The target is a ferrous iron transporter FeoA-like domain-containing protein from Eubacteriales, and the sequence used may represent a single domain of it. The binder is a nanobody (VHH), numbered sequentially along its chain rather than by an antibody scheme.

Target sequence: MYYAKDGQQYIVTQAPQVGILKSLGIVENAVIQKQLTYRMGGPVLLRIDSCEIAIGKDFAEKIMVRG

Starting nanobody sequence: QVQLVETGGGLVQAGGSLRLSCATSGFTLSSYYDGWYRQAPGKERELVASIYDDGSTDYADSVKGRFTISRDNAKNTISLEMNSLKPDDTAVYYCNILLDENIGKLNWGQGTQVTVSS

Structure prediction before any mutation:
């Protein structure tokens, strides 16, 4: 999802199975809205339900999505 | 834990100016990605300006040329200078600070109300 277009909604197809991502709701079939990507390898800001979440580039590259 | 206090909002006529300030506490400022956001009634919160650790800046198209973000690391403050204000700029303005630890829910302050009348 790191390289996906900003401002669009996506469905998670694959994510690392780690507790912090799961606790944030970043799991297979989750619906996420990607708000923006800070440049220069900065974090991704996304919205899940009513929560706004920051995800660093390393994790964001490992989260696969479909539009 | 970082605490964020936004100040500087108010009522201003169209074409006027305001300077918002964001005071941070709870640690020495070493953040990499800082931003000002705004939320109008019934709309989603949007990023309007960001400043990076190298001092470079980005702006939403709707505020380019009118808003200027700046950071004072000695005072742990982030400021937003807003010029040529329009009624469409009416919103609650929030700051936030993203540290190099890049996973978690964002915590928002109470924000500061900016109201631009015609």
């Amino acid at each position: 999802m790191y390289y996906a277009k900003d401002g669009q909604q996506y469905i998670v197809t694959q994510a690392p199975q780690v507790g912090i991502l799961k606790s944030l709701g970043i799991v297979e079939n989750a619906v996420i809205q990607k708000q923006l990507t800070y440049r220069m390898g900065g974090p991704v800001l996304l919205r899940i339900d009513s929560c706004e979440i920051a995800i660093g580039k390393d994790f964001a590259e490992k989260i696969m999505v479909r539009g | 834990q970082v605490q964020l206090v936004e100040t500087g909002g108010g009522l201003v006529q169209a074409g006027g100016s305001l300077r918002l300030s964001c005071a941070t506490s709870g640690f020495t400022l070493s953040s990499y990605y800082d931003g000002w956001y705004r939320q109008a009634p019934g709309k989603e919160r949007e990023l309007v300006a960001s400043i990076y650790d190298d001092g470079s800046t980005d702006y939403a198209d709707s505020v380019k040329g009118r808003f200027t973000i700046s950071r004072d690391n000695a005072k742990n403050t982030i400021s937003l200078e807003m010029n040529s204000l329009k009624p469409d700029d009416t919103a609650v303005y929030y700051c936030n600070i993203l540290l190099d630890e890049n996973i978690g829910k964002l915590n928002w302050g109470q924000g500061t109300q900016v109201t631009v009348s015609s």

The site on the target spanned strand residues including Leu36, Tyr38, Pro43, Leu45 and Cys51 to Ile55, a loop bearing Arg39 and Met40, and the helical residues Ile20, Leu24 and Phe59. All structures and binding effects described here were predicted by computation, and none was measured. Each variant was compared with the parent sequence, meaning the best design up to that point.

## Variant 1

With p.Asp34Tyr, p.Ser56Gln and p.Ile103Tyr, the predicted binding outlook was negative. In the parent, binder Asp34 in CDR1 grazed target Tyr38, Ser56 in CDR2 hydrogen-bonded to target Arg39, and Ile103 in CDR3 lay against a hydrophobic patch of target Ile20, Leu21, Ile55 and Phe59. All three replacements were larger, but the variant could not be placed reliably, so the cause remained unclear.

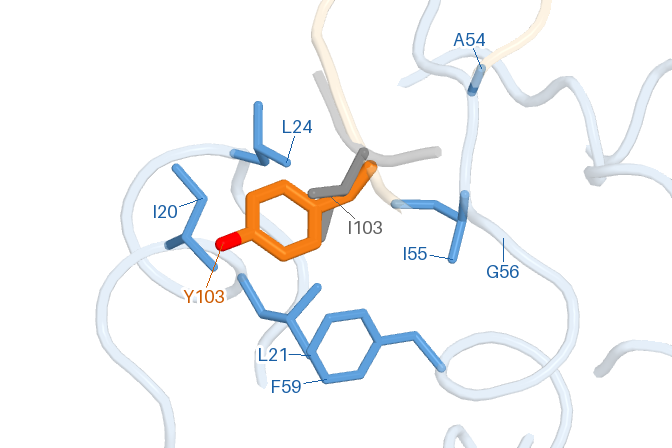
The p.Ile103Tyr mutation near target Ile20, Leu21, Ile55 and Phe59, with the old side chain in gray, the new one in orange and target residues in blue. The close-ups each come from a single predicted structure, whose polar contacts are dashed; the text follows the consensus of the predictions, so the two can differ.

## Variant 2

On this prediction, p.Tyr33Lys with p.Ser56Arg would make binding weaker. The ring of binder Tyr33 in CDR1 had rested on target Tyr38, Gly42 and Pro43, a surface poorly suited to a flexible, charged lysine. Arginine at binder position 56 would also bring a positive charge toward target Arg39, the former partner of the serine. Both explanations are inferences, as no dependable pose emerged.

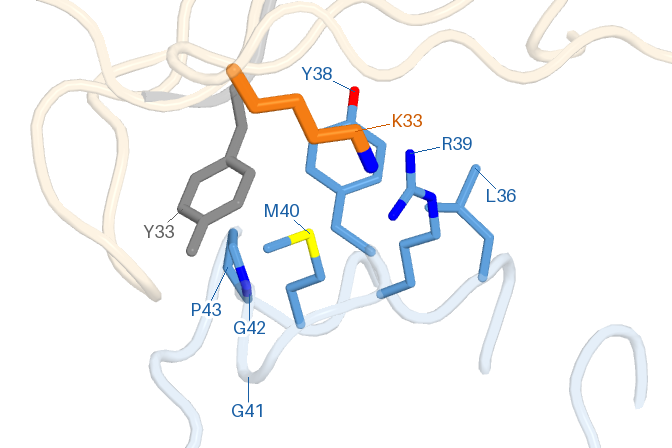
The p.Tyr33Lys mutation near target Tyr38, Gly42 and Pro43, with the variant superimposed on the parent's pose.

## Variant 3

The computed effect of p.Ser50Gly and p.Leu106Arg was unfavorable for binding. Binder Ser50 in CDR2 had touched target Tyr38, while Leu106 in CDR3 had packed against target Leu45 and Glu52 and formed a main-chain hydrogen bond with the latter. The new arrangement was uncertain. Glycine removed a side chain and arginine introduced charge at a partly nonpolar contact, and either could have been costly.

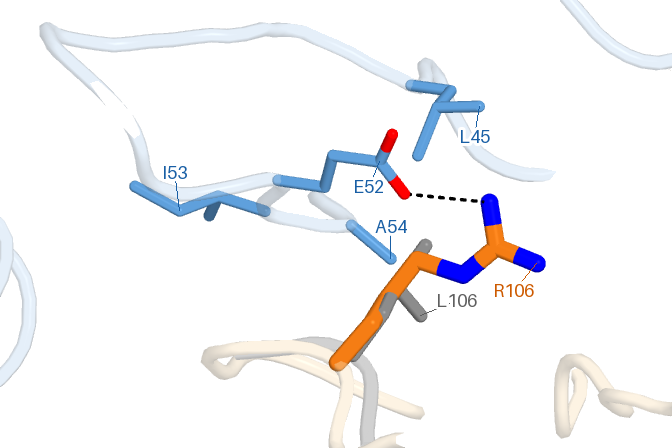
The p.Leu106Arg mutation beside target Leu45 and Glu52.

## Variant 4

Predicted binding after p.Thr57Lys and p.Leu106Ser was tentatively reduced. Binder Thr57 in CDR2 had only brushed target Arg39, where lysine might add repulsion. Serine at binder position 106 would offer target Leu45 much less nonpolar surface than leucine had. Without a reliable model of the complex, neither idea could be checked.

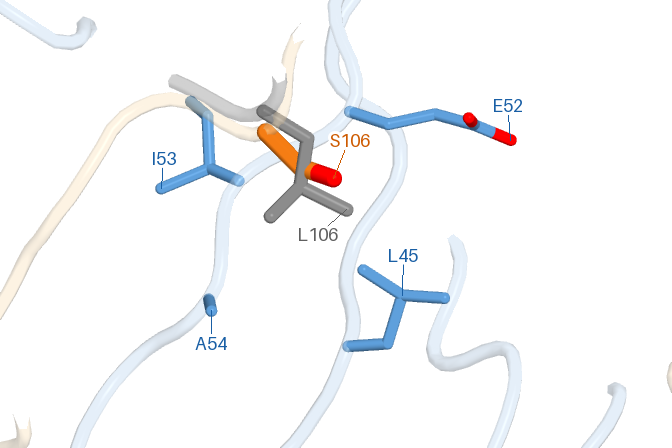
The p.Leu106Ser mutation beside target Leu45 and Glu52.

## Variant 5

For p.Asp58Ser alone, the modelled binding outlook was negative. Binder Asp58 in CDR2 had formed a salt bridge with target Arg39, which a short, neutral serine cannot reproduce. Although the variant's pose was uncertain, this isolated mutation suggested that the charge pairing helped hold the target loop.

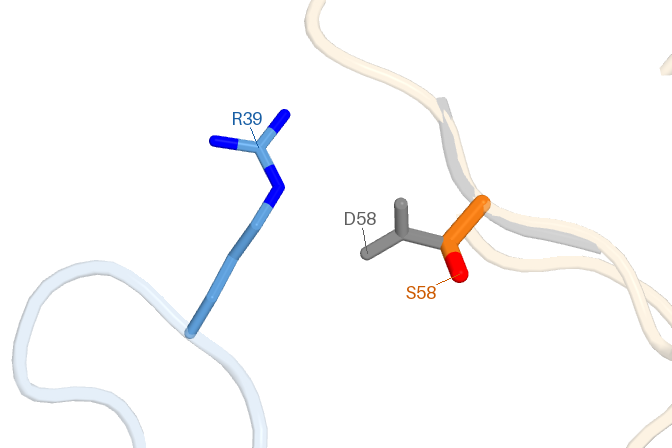
The p.Asp58Ser mutation near target Arg39, with the variant overlaid on the parent's pose.

## Variant 6

On this prediction, p.Ser50Val would leave binding about the same. Binder Ser50 had sat against target Tyr38, and valine could in principle offer that ring more hydrophobic contact. No trustworthy pose was obtained to show this, and the starting sequence remained the parent.

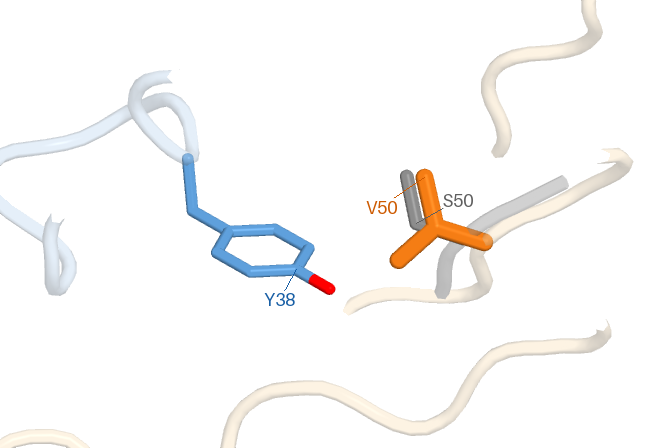
The p.Ser50Val mutation beside target Tyr38.

## Variant 7

The computed effect of p.Thr57Leu, p.Leu98Ile and p.Ile103Val was favorable for binding. Binder position 57 went from grazing target Arg39 to having no persistent contact. In CDR3, Ile98 kept the leucine's contacts with target Tyr38 and Pro43 but exchanged Leu45 for Ala54. The smaller Val103 retained target Ile20, Leu21 and Phe59 while losing Ile55.

Elsewhere, binder Tyr32 gained packing against target Pro43, as did binder Asn102 against target Phe59. Binder Leu47, Tyr52 and Asp54 lost their packing with target Leu36, Arg39 and Met40, respectively. CDR3 may have seated better, but no single mutation could be credited. All three were carried forward.

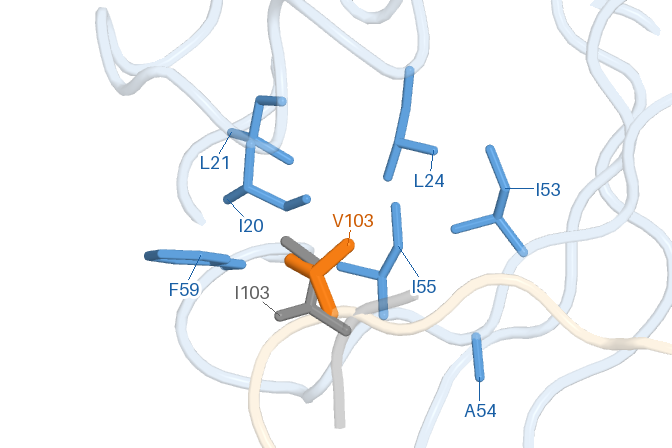
The p.Ile103Val mutation near target Ile20, Leu21, Ile55 and Phe59.

## Variant 8

Predicted binding after p.Val103Trp was tentatively improved. Binder Val103 had contacted target Ile20, Leu21 and Phe59, whereas tryptophan lay against Ile20 and Leu24. Its broad indole ring plausibly covered this hydrophobic helix surface more effectively. The earlier tyrosine at this position had come with other mutations, so that result was no evidence against aromatic residues here.

Binder Tyr37 and Leu47 also gained packing on target Leu36, and binder Tyr52 gained a hydrogen bond to the target Met40 backbone, while binder Tyr32 left target Pro43. This variant became the parent sequence.

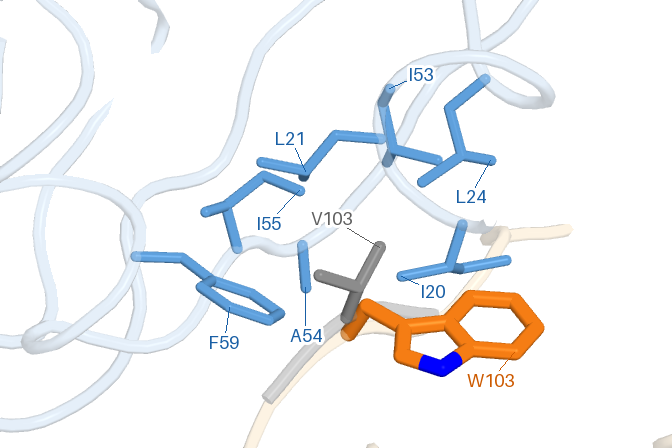
The p.Val103Trp mutation near target Ile20, Leu21, Leu24 and Phe59.

## Variant 9

With p.Tyr52Phe, p.Tyr59Glu and p.Leu106Lys, the predicted binding outlook was strongly negative. Binder Tyr52 in CDR2 had packed against target Tyr38, Met40 and Gly42 and hydrogen-bonded to the backbone of Arg39 and Met40. Phenylalanine keeps the ring but lacks the hydroxyl for such bonds. Binder Tyr59, also in CDR2, had bonded through its backbone to target Arg39, and lysine put charge where binder Leu106 had met target Leu45 and Glu52. The complex could not be modelled with confidence, and these effects were inseparable.

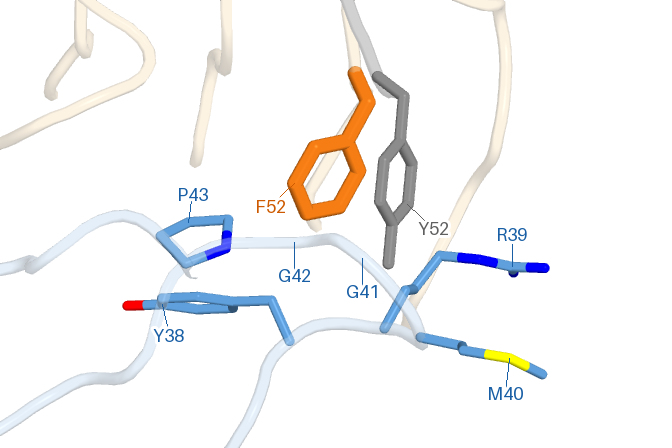
The p.Tyr52Phe mutation beside target Tyr38, Arg39, Met40 and Gly42.

## Variant 10

On this prediction, p.Leu29Phe with p.Gly104Gln would make binding stronger. Binder position 29 in CDR1 had no stable target contact before or after. Gln104 in CDR3 preserved the glycine's main-chain hydrogen bond with target Ala54. Binder Leu106 gained packing on Ala54, and binder Glu101 no longer lay near the like-charged target Asp58.

Replacing a flexible glycine may have steadied CDR3 along the target strand, but the mutated residues' own contacts did not explain the gain. Both mutations entered the parent sequence.

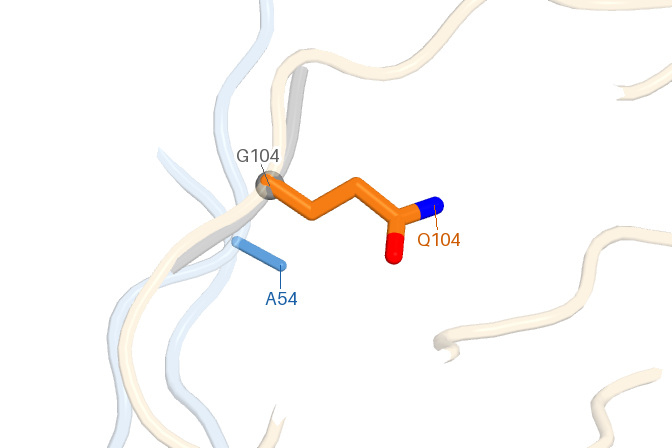
The p.Gly104Gln mutation beside target Ala54.

## Variant 11

The computed effect of p.Tyr52Leu, p.Asp58Gln and p.Leu106Val was highly unfavorable for binding. Binder Tyr52 had hydrogen-bonded to the target backbone from Tyr38 to Met40 and packed on Tyr38 and Met40, whereas leucine only rested against Arg39. Binder Gln58 merely grazed target Arg39, giving up the aspartate's salt bridge and its packing on Arg39 and Met40. Binder Val106 kept the leucine's contacts with target Leu45, Glu52, Ile53 and Ala54.

Binder Tyr37 also lost packing on target Leu36, Tyr38 and Leu45, although binder Glu101 gained a main-chain bond with target Gly56. The pattern pointed to a loosened hold on the target loop as the likelier cause.

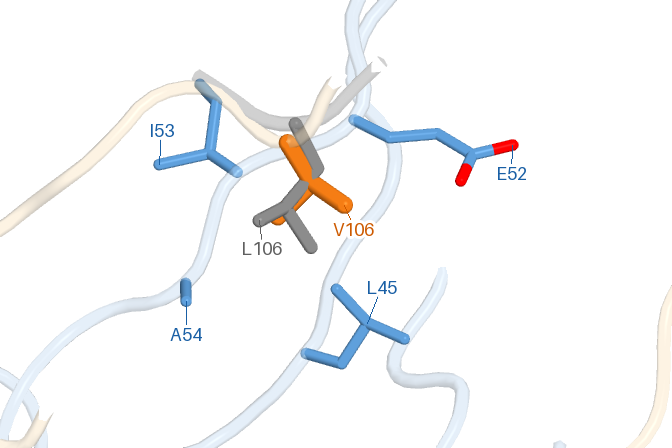
The p.Leu106Val mutation beside target Leu45, Glu52, Ile53 and Ala54.

## Variant 12

After p.Tyr52Met and p.Lys105Ile, predicted binding was sharply reduced. Binder Met52 still touched target Met40 but lost the tyrosine's hydrogen bonds and its packing on Tyr38. In CDR3, Ile105 kept the lysine's contact with target Cys51 and added Leu24. Binder Tyr33 gained a bond to the target Gly42 backbone, while binder Ile98 and Trp108 lost packing on target Pro43 and Glu52, respectively. The added hydrophobic contact apparently could not offset these losses.

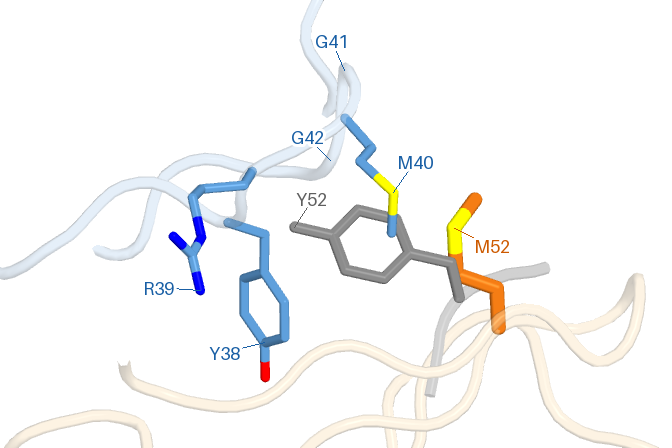
The p.Tyr52Met mutation beside target Tyr38, Arg39 and Met40.

## Variant 13

For p.Asp34Leu alone, the modelled binding outlook was strongly negative. Both aspartate and leucine at this binder position only skimmed target Tyr38, so direct contact did not account for the result. However, binder Tyr52 lost its bond to the target Met40 backbone, and binder Asp61 lost a salt bridge with target Arg39. Asp34 may therefore support the shape of the binding face indirectly.

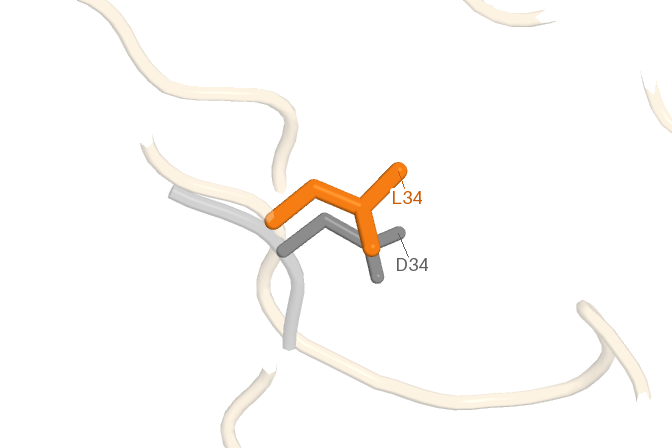
The p.Asp34Leu mutation, with no target residue near enough to be drawn.

## Variant 14

On this prediction, p.Ser56Asp, p.Tyr59Phe and p.Leu106Phe would make binding much weaker. Binder position 56 stayed at the fringe of target Met40, while Phe59 lost the backbone bond that binder Tyr59 had made to target Arg39. Because that bond did not use the hydroxyl, its loss suggested a local shift. Binder Phe106 kept most of the leucine's contacts but not the one with target Ile53.

Binder Tyr52 gained packing on target Arg39 but lost its bond to Met40. Binder Tyr37 and Asp58 lost packing on target Tyr38 and Met40, respectively. The hold on the loop seemed disturbed, though no one mutation could be blamed.

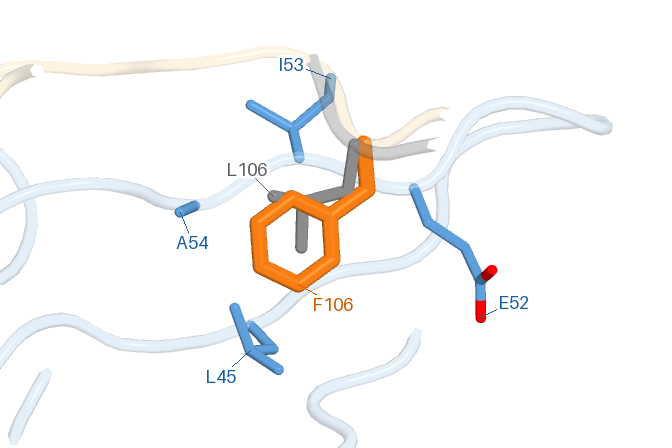
The p.Leu106Phe mutation beside target Leu45, Glu52, Ile53 and Ala54.

## Variant 15

The computed effect of p.Asp34Tyr, p.Tyr59Phe and p.Leu106Tyr was highly unfavorable for binding. No reliable pose showed what became of the contacts of binder Asp34 with target Tyr38, binder Tyr59 with target Arg39, or binder Leu106 with target Leu45 and the Glu52 strand. Removal of Asp34 might have sufficed, given the p.Asp34Leu result, but a bulky tyrosine at position 106 could also have contributed.

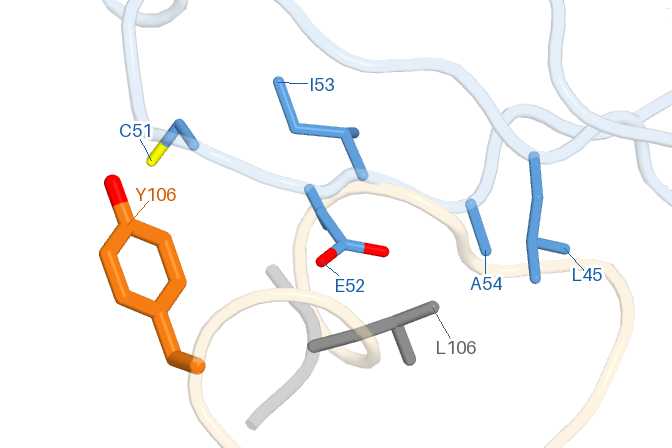
The p.Leu106Tyr mutation near target Leu45 and Glu52 to Ala54, with the variant superimposed on the parent's pose.

## Variant 16

After p.Asp34Arg, p.Tyr52Ser and p.Tyr59Leu, predicted binding was greatly reduced. None of the new binder residues kept a steady contact, so the former links to target Tyr38, Arg39 and Met40 disappeared. Serine has a hydroxyl but was presumably too short to reach the backbone that Tyr52 had bonded. Binder Tyr37, Leu47 and Asp58 also lost packing on target Tyr38, Leu36 and Met40, respectively, consistent with a broad retreat from this part of the site.

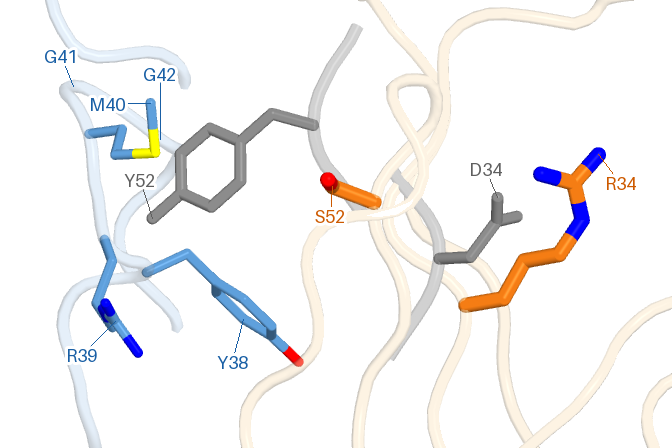
The p.Tyr52Ser and p.Asp34Arg mutations, shown with target Tyr38 to Gly42.

## Final design

Variant 10 was the best overall, carrying p.Leu29Phe, p.Thr57Leu, p.Leu98Ile, p.Ile103Trp and p.Gly104Gln relative to the start. It was predicted to bind far better than the starting nanobody, with moderate confidence in the modelled interface.

Final nanobody sequence: QVQLVETGGGLVQAGGSLRLSCATSGFTFSSYYDGWYRQAPGKERELVASIYDDGSLDYADSVKGRFTISRDNAKNTISLEMNSLKPDDTAVYYCNIILDENWQKLNWGQGTQVTVSS

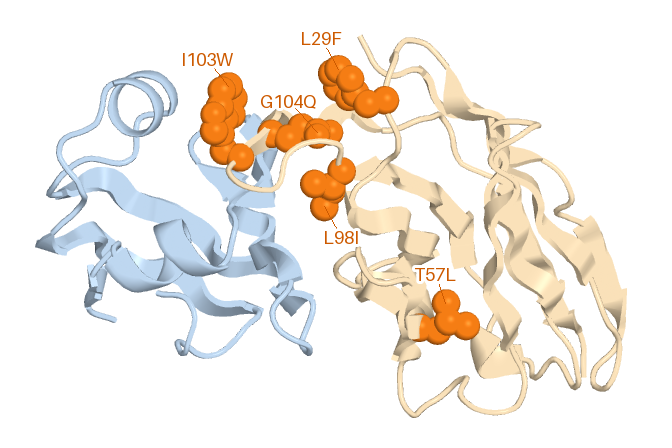
The whole final complex, with the target in pale blue, the binder in pale orange and side chains that differ from the start as orange spheres.

The predictions favored a binder that held two parts of the site. Around target Tyr38, Arg39 and Met40, they favored a tyrosine at binder position 52, whose ring and hydroxyl provided both packing and backbone hydrogen bonds, and acidic residues at 58 and 61 to pair with Arg39. Binder Tyr33, Tyr37, Leu47, Ser50 and Ile98 surrounded target Tyr38.

Along the target strand and neighboring loop, they favored main-chain pairing of binder residues 106, 104 and 102 with target Glu52, Ala54 and Gly56. This was flanked by a large hydrophobic Trp103 on target Ile20 and Leu24, an aliphatic Leu106 on target Leu45, and the framework residues Arg45 and Trp108 engaging target Glu52.

The clearest changes to avoid, each tested alone, were neutralizing binder Asp58 with serine and replacing the barely contacting Asp34 with leucine. Every variant that altered binder Tyr33, Tyr52, Ser56, Tyr59 or Leu106 was also predicted to bind less well, although those positions were only changed in combination.